# Editing a nanobody against the ribonuclease P protein component

The target is the ribonuclease P protein component: MLPKKNRLTKKKDFEKAYQKGRKFFLKSGDVIINIAENDKLDTRAGFLVGKSFSGKAAYRNKMKRTLREVFHQQLKNIKPGFDIVISCKSNNQNKEQINYTEAPRQLMKLLEKSKLLKK

The starting nanobody, numbered sequentially along its chain: QVQLVESGGGSVQAGGSLRLSCAASGSTSSLKLYGWFRQAPGKEREGVAALRVIPGYIYYANSVKGRFTVSLDNAKNTVYLQMNSLKPEDTALYYCAAAERVGPDFLEEGNYAYWGQGTQVTVSA

The predicted pose of the binder on its target:
Amino acid sequence: MLPKKNRLTKKKDFEKAYQKGRKFFLKSGDVIINIAENDKLDTRAGFLVGKSFSGKAAYRNKMKRTLREVFHQQLKNIKPGFDIVISCKSNNQNKEQINYTEAPRQLMKLLEKSKLLKK
Amino acid sequence: QVQLVESGGGSVQAGGSLRLSCAASGSTSSLKLYGWFRQAPGKEREGVAALRVIPGYIYYANSVKGRFTVSLDNAKNTVYLQMNSLKPEDTALYYCAAAERVGPDFLEEGNYAYWGQGTQVTVSA
Repeated sequence: MLPKKNRLTKKKDFEKAYQKGRKFFLKSGDVIINIAENDKLDTRAGFLVGKSFSGKAAYRNKMKRTLREVFHQQLKNIKPGFDIVISCKSNNQNKEQINYTEAPRQLMKLLEKSKLLKK
Repeated sequence: QVQLVESGGGSVQAGGSLRLSCAASGSTSSLKLYGWFRQAPGKEREGVAALRVIPGYIYYANSVKGRFTVSLDNAKNTVYLQMNSLKPEDTALYYCAAAERVGPDFLEEGNYAYWGQGTQVTVSA
């Protein structure tokens, strides 16, 4: 579970990052990140897995937890001072089989591609 | 609106040290990110180090990590690059840059709106 200081929870801040943040995605990928600067000491993340991913809430919640855990494992390696919205949309290849391994791999590639990692 | 002036360049033998200064003037309260860049003869300009004013985070290129240090004197609006353990490969024209907006790629020169004219650093073997 993310530390409280790293949770992007207020609707206004979430929407700012989601709608006005710089967008990163992989060609033919399902994971998208939106990155906006903040004026805080800490980077904060919010997770959005909507009905476009699955109509079943249990599947959406499992995907949210999966992506959140990847972010948490990397948190010490992530540059401070950003608000990030991490979203996952439909799995084009198979909507009855959810690939919980592919989305984490895509998120790692996006953290690298966006230069959010300290390296 | 913002002017950046570098100073402190010069010639030094390998293993030596130099401190570069970048004095910012004009509308400096809007600046959120400072960067140091360098261009060696025949090469593309590359990012060396960057300082985000808030939250005070500093990022270094791998080639200089552990040898170079960035600092900011807010009272003087001056950014410093302390360069230690200098190598011939560090020979370049060094530029100060600044930005009013911050993206996560601190060493991408396209993110910087203001640039100084550069100061030459020459490191002999």

All structures and outcomes here come from comparing computed models, not from measurements.

## Variant 1

Changing the binder's proline 55 to tryptophan and tyrosine 57 to leucine makes predicted affinity fall sharply. In the starting design, these CDR2 residues rest on target Pro80, with Pro55 also touching target Leu41 and Tyr57 reaching target Lys79 and Lys118. The edited binder has no reliable placement, and neither edit can be singled out.

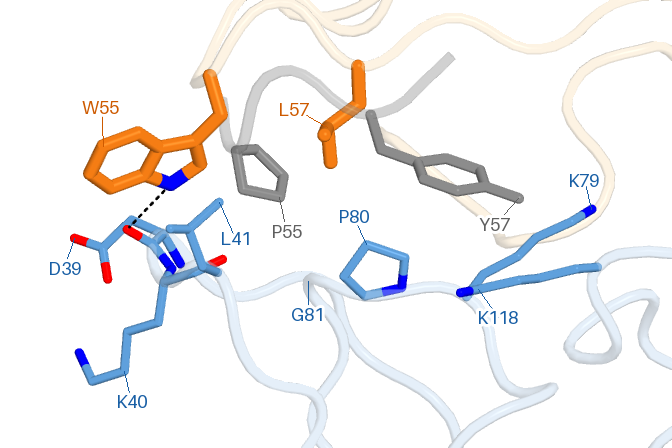
Proline 55 to tryptophan and tyrosine 57 to leucine, with old side chains gray, new ones orange, and target residues including Leu41 and Pro80 blue. Dashes in these pictures mark polar contacts in a single prediction; some don't hold up in repeat predictions, and the text doesn't count them.

## Variant 2

With valine 53 to threonine and isoleucine 54 to arginine in CDR2, the design ranks higher and becomes the current lead. Position 53 has no lasting target contact either way. Ile54 only grazes target Asp39, whereas Arg54 lies against it. A long, positive side chain plausibly suits this acidic neighbour, though the edits are not tested separately.

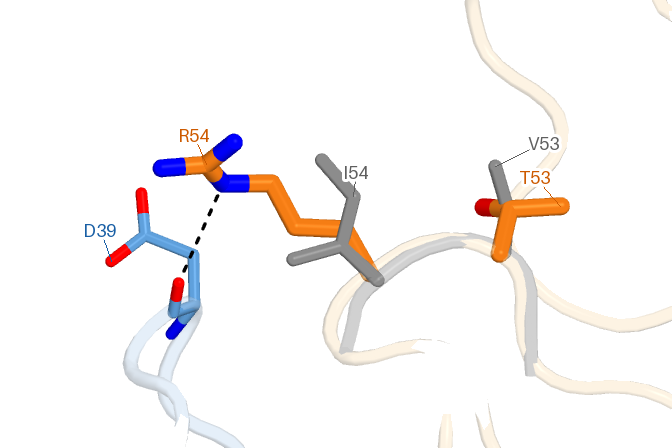
Valine 53 to threonine and isoleucine 54 to arginine, with target Asp39.

## Variant 3

In CDR3, aspartate 105 to serine and phenylalanine 106 to threonine are expected to reduce affinity greatly. In the current lead, Asp105 sits against target Lys115, and Phe106 against target Lys79 and Phe82. With both the charge and the ring removed, no convincing complex emerges.

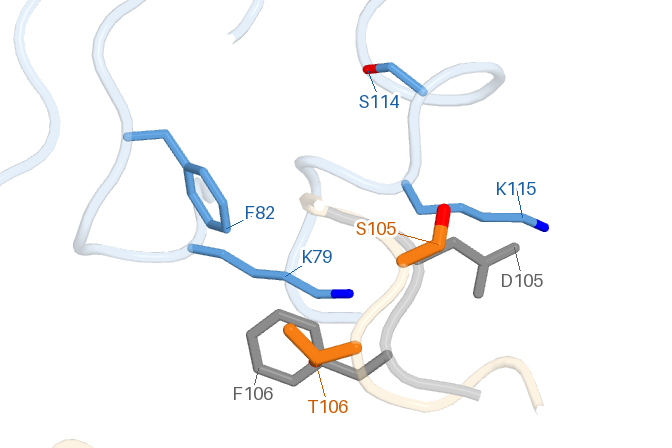
Aspartate 105 to serine and phenylalanine 106 to threonine, with target Lys79, Phe82 and Lys115.

## Variant 4

Editing tyrosine 57 to glutamine is predicted to destabilize the complex considerably. Glutamine keeps touching target Pro80 and adds a hydrogen bond to its backbone, but gives up target Lys79 and Lys118. Binder Pro55 and Phe106 also lose some packing. The new bond apparently cannot repay these losses.

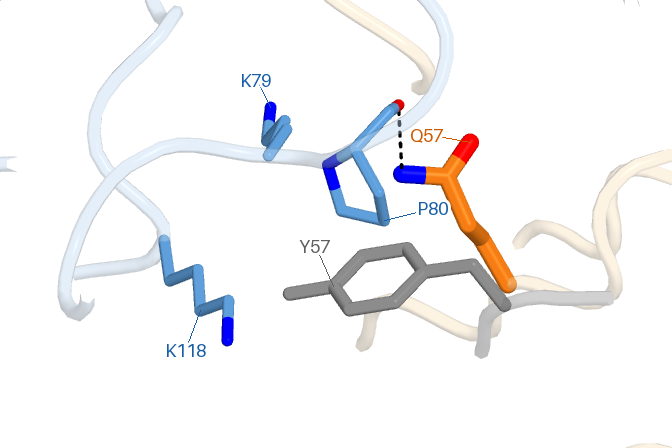
Tyrosine 57 to glutamine, with target Lys79, Pro80 and Lys118.

## Variant 5

After changing arginine 52 to glutamine in CDR2, the nanobody is predicted to bind far more weakly. Arg52 hydrogen-bonds to the target backbone at Asn38, Pro80 and Gly81, while glutamine retains only the Pro80 bond. Arginine's reach and broad guanidinium group probably let it bridge these two target loops as a shorter amide cannot.

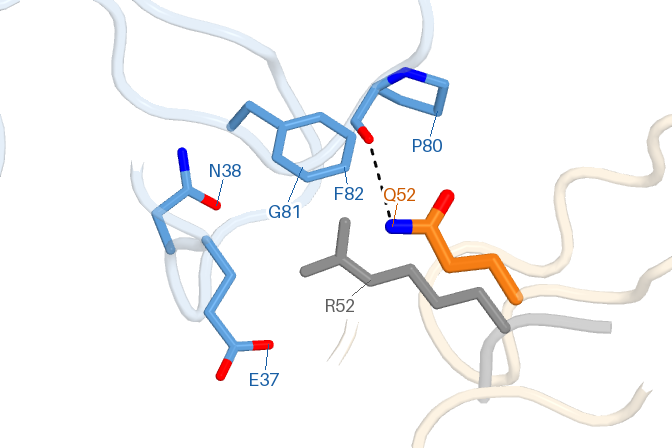
Arginine 52 to glutamine, with target Asn38, Pro80 and Gly81.

## Variant 6

The combination of proline 55 to histidine and tyrosine 57 to phenylalanine ranks much lower. His55 gains a hydrogen bond to the backbone of target Lys40 but leaves target Pro80 and Gly81. Phe57 misses both target lysines that tyrosine reaches, and binder Arg52 loses its bond to target Asn38, suggesting a disturbance across CDR2.

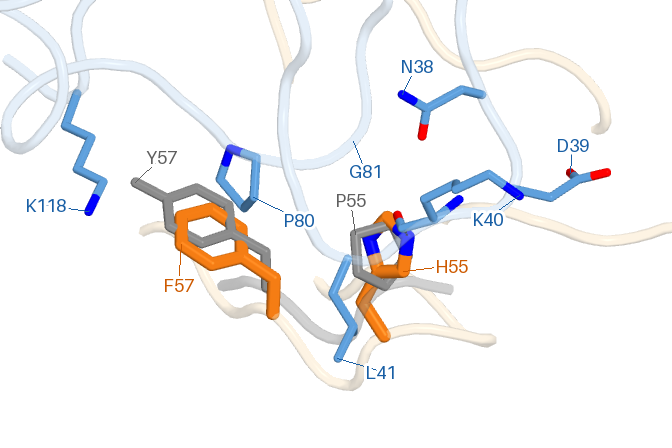
Proline 55 to histidine and tyrosine 57 to phenylalanine, with target Lys40, Pro80 and Lys118.

## Variant 7

With proline 55 to aspartate and proline 104 to leucine, predicted affinity falls steeply. In CDR3, Leu104 stays on target Ile35 and Phe82, trading Ser114 and Leu116 for Phe24. Asp55 merely brushes target Leu41. Binder Arg54 gains bonds to the target backbone, but binder Arg52 loses those to Asn38 and Gly81, and binder Lys32 loses its salt bridge to target Glu37.

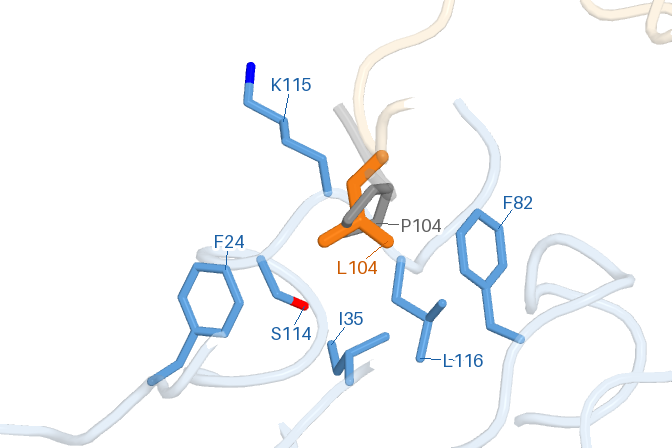
Proline 104 to leucine, with target Phe24, Ile35 and Phe82.

## Variant 8

On its own, proline 55 to serine is expected to reduce affinity. Proline fits against target Lys40, Leu41, Pro80 and Gly81, while serine holds only Leu41. Binder Tyr57 also slips off target Lys79 and Lys118. Proline's rigid ring may both supply packing surface and keep CDR2 in shape.

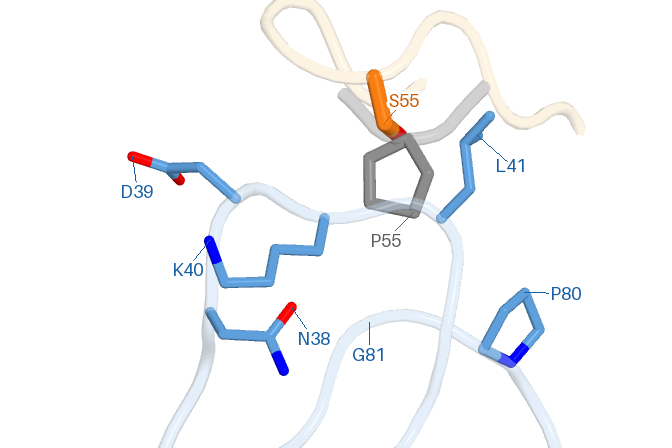
Proline 55 to serine, with target Lys40, Leu41, Pro80 and Gly81.

## Variant 9

Changing aspartate 105 to phenylalanine is predicted to destabilize the complex severely. A bulky, neutral ring replaces the small acid beside target Lys115, and the binder can no longer be placed with confidence. Aspartate's charge and size may suit this spot, although the current lead shows packing there rather than a salt bridge.

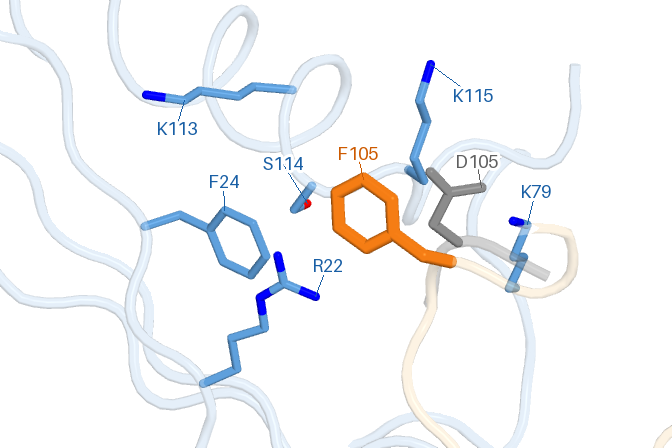
Aspartate 105 to phenylalanine, with target Lys113, Ser114 and Lys115.

## Variant 10

Editing phenylalanine 106 to tyrosine leaves predicted affinity about the same, so the current lead stays. Either ring lies against target Lys79 and Phe82, and the added hydroxyl finds no new target partner. Binder Pro104 parts from target Ser114 at no evident cost.

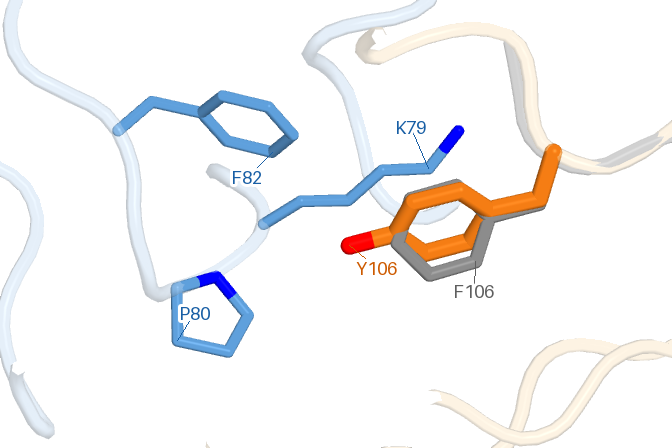
Phenylalanine 106 to tyrosine, with target Lys79 and Phe82.

## Variant 11

A design carrying arginine 52 to leucine and proline 55 to asparagine ranks far lower. Leucine's side chain cannot donate arginine's hydrogen bonds and hardly reaches target Pro80. Asn55, like serine before it, keeps only target Leu41. A new bond from binder Arg54 to the backbone of target Lys40 does not compensate.

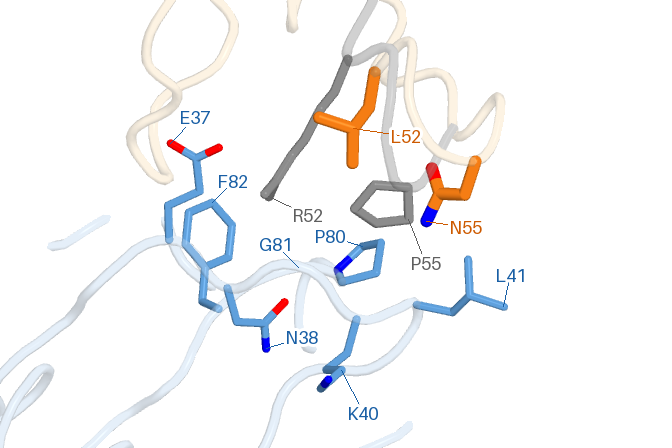
Arginine 52 to leucine and proline 55 to asparagine, with target Asn38, Leu41 and Pro80.

## Variant 12

With lysine 32 to arginine in CDR1, the nanobody is predicted to bind more weakly. Lysine's salt bridge to target Glu37 dwindles to a glancing contact, though binder Asn111 gains a hydrogen bond to target Arg22. Both side chains are positive, so geometry seems to matter here as well as charge.

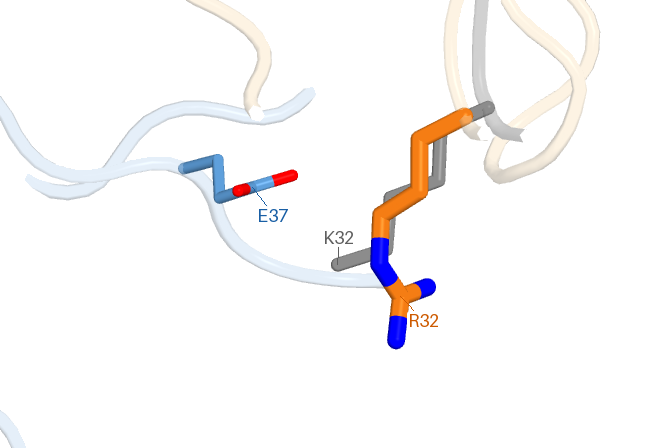
Lysine 32 to arginine, with target Glu37.

## Variant 13

Together, tyrosine 57 to alanine and tyrosine 59 to glutamine rank about level with the current lead and are not kept. Both tyrosines lean on target Lys79 and Lys118. Ala57 touches only target Pro80, but Gln59 hydrogen-bonds to target Lys79, and binder Glu108 forms a salt bridge with target Arg22. These gains may offset the missing rings.

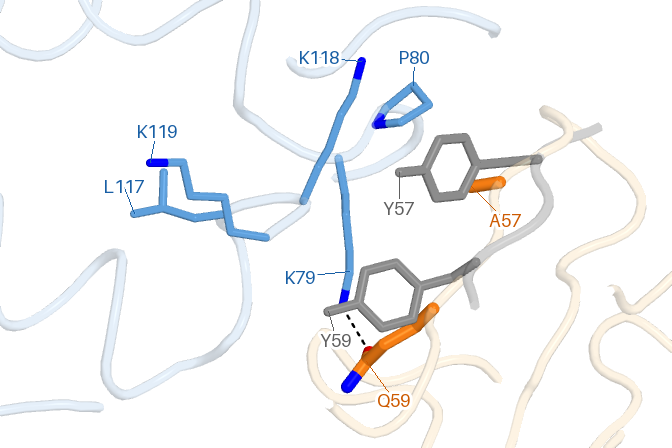
Tyrosine 57 to alanine and tyrosine 59 to glutamine, with target Lys79, Pro80 and Lys118.

## Variant 14

Pairing tyrosine 57 to asparagine with aspartate 105 to glycine is expected to reduce affinity sharply. The edits remove the ring beside target Pro80 and the acid beside target Lys115, and glycine may also loosen CDR3. The resulting complex is too uncertain for its contacts to be read.

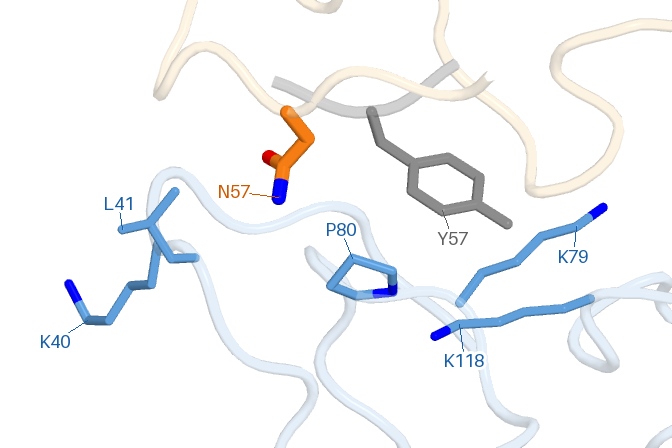
Tyrosine 57 to asparagine, with target Lys79, Pro80 and Lys118.

## Variant 15

After tyrosine 57 to tryptophan and asparagine 111 to glycine, predicted affinity falls a long way. Trp57 leaves tyrosine's partners for target Leu41, while binder Arg52 loses its bond to target Pro80 and binder Pro55 its packing there. In CDR3, Gly111 gives up a faint contact with target Arg22. The larger ring may displace CDR2, but either edit could contribute.

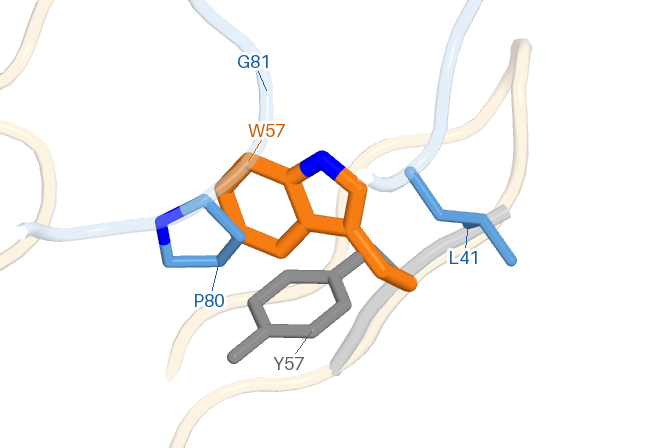
Tyrosine 57 to tryptophan, with the old binder overlaid on the new pose beside target Leu41, Pro80 and Gly81.

## Variant 16

Changing glycine 103 to tyrosine in CDR3 is expected to enhance affinity, and this design becomes the current lead. Glycine scarcely meets target Phe82, whereas tyrosine settles against target Arg22, which also gains a hydrogen bond with binder Asn111. Aromatic rings pack well against arginine, and the added contact seems to outweigh some packing lost by binder Pro104 and Phe106.

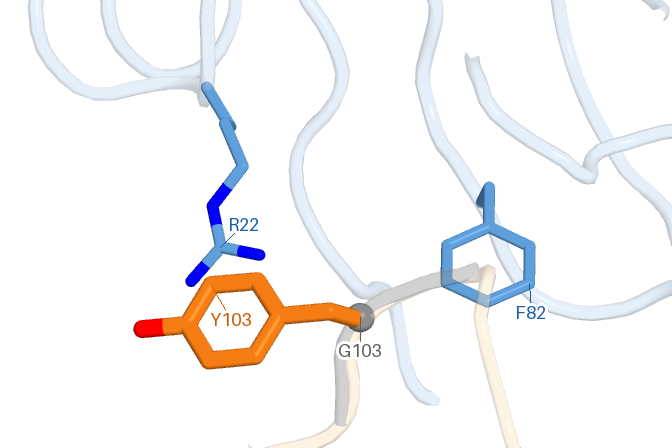
Glycine 103 to tyrosine, with target Arg22 and Phe82.

## Variant 17

With proline 104 to leucine and aspartate 105 to glutamate, the design ranks far below the current lead. Pro104 nestles among target Ile35, Phe82, Lys115 and Leu116, its backbone bonded to target Lys79, while Asp105 adjoins target Lys115. The edits preserve hydrophobicity and charge yet yield no dependable pose, hinting that loop shape matters too.

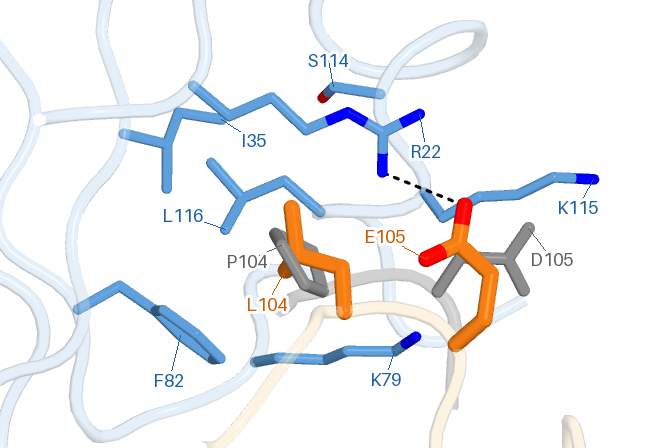
Proline 104 to leucine and aspartate 105 to glutamate, with target Ile35, Phe82 and Lys115.

## The final design

Variant 16 is the best overall, ranking far higher than the start with a confidently predicted interface. It carries valine 53 to threonine, isoleucine 54 to arginine and glycine 103 to tyrosine.

Its sequence: QVQLVESGGGSVQAGGSLRLSCAASGSTSSLKLYGWFRQAPGKEREGVAALRTRPGYIYYANSVKGRFTVSLDNAKNTVYLQMNSLKPEDTALYYCAAAERVYPDFLEEGNYAYWGQGTQVTVSA

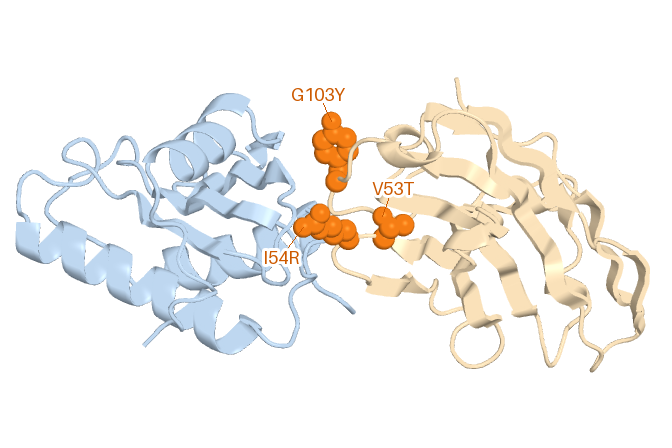
The final complex, with the target pale blue, the binder pale orange and the changed side chains as orange spheres.

## What this target wants

In CDR2, the predictions favor arginine at 52 to bond with the target backbone at Asn38, Pro80 and Gly81, and proline at 55 to pack alongside. Threonine at 53 and arginine at 54 help as a pair. Tyrosines at 57 and 59 cover target Lys79 and Lys118, and replacing Tyr57 is tolerated only in the Ala57 and Gln59 combination. In CDR1, lysine at 32 is preferred opposite target Glu37.

In CDR3, the models favor tyrosine at 103 against target Arg22, proline at 104 on the target's hydrophobic Ile35, Phe82 and Leu116 patch, and aspartate at 105 beside target Lys115. Either phenylalanine or tyrosine serves at 106.

The predictions argue against replacing binder Arg52, Pro55 or Asp105, and against assuming that the same charge means the same fit. They also discourage trading established packing for a stray backbone hydrogen bond, since several variants gain such a bond and still rank far lower.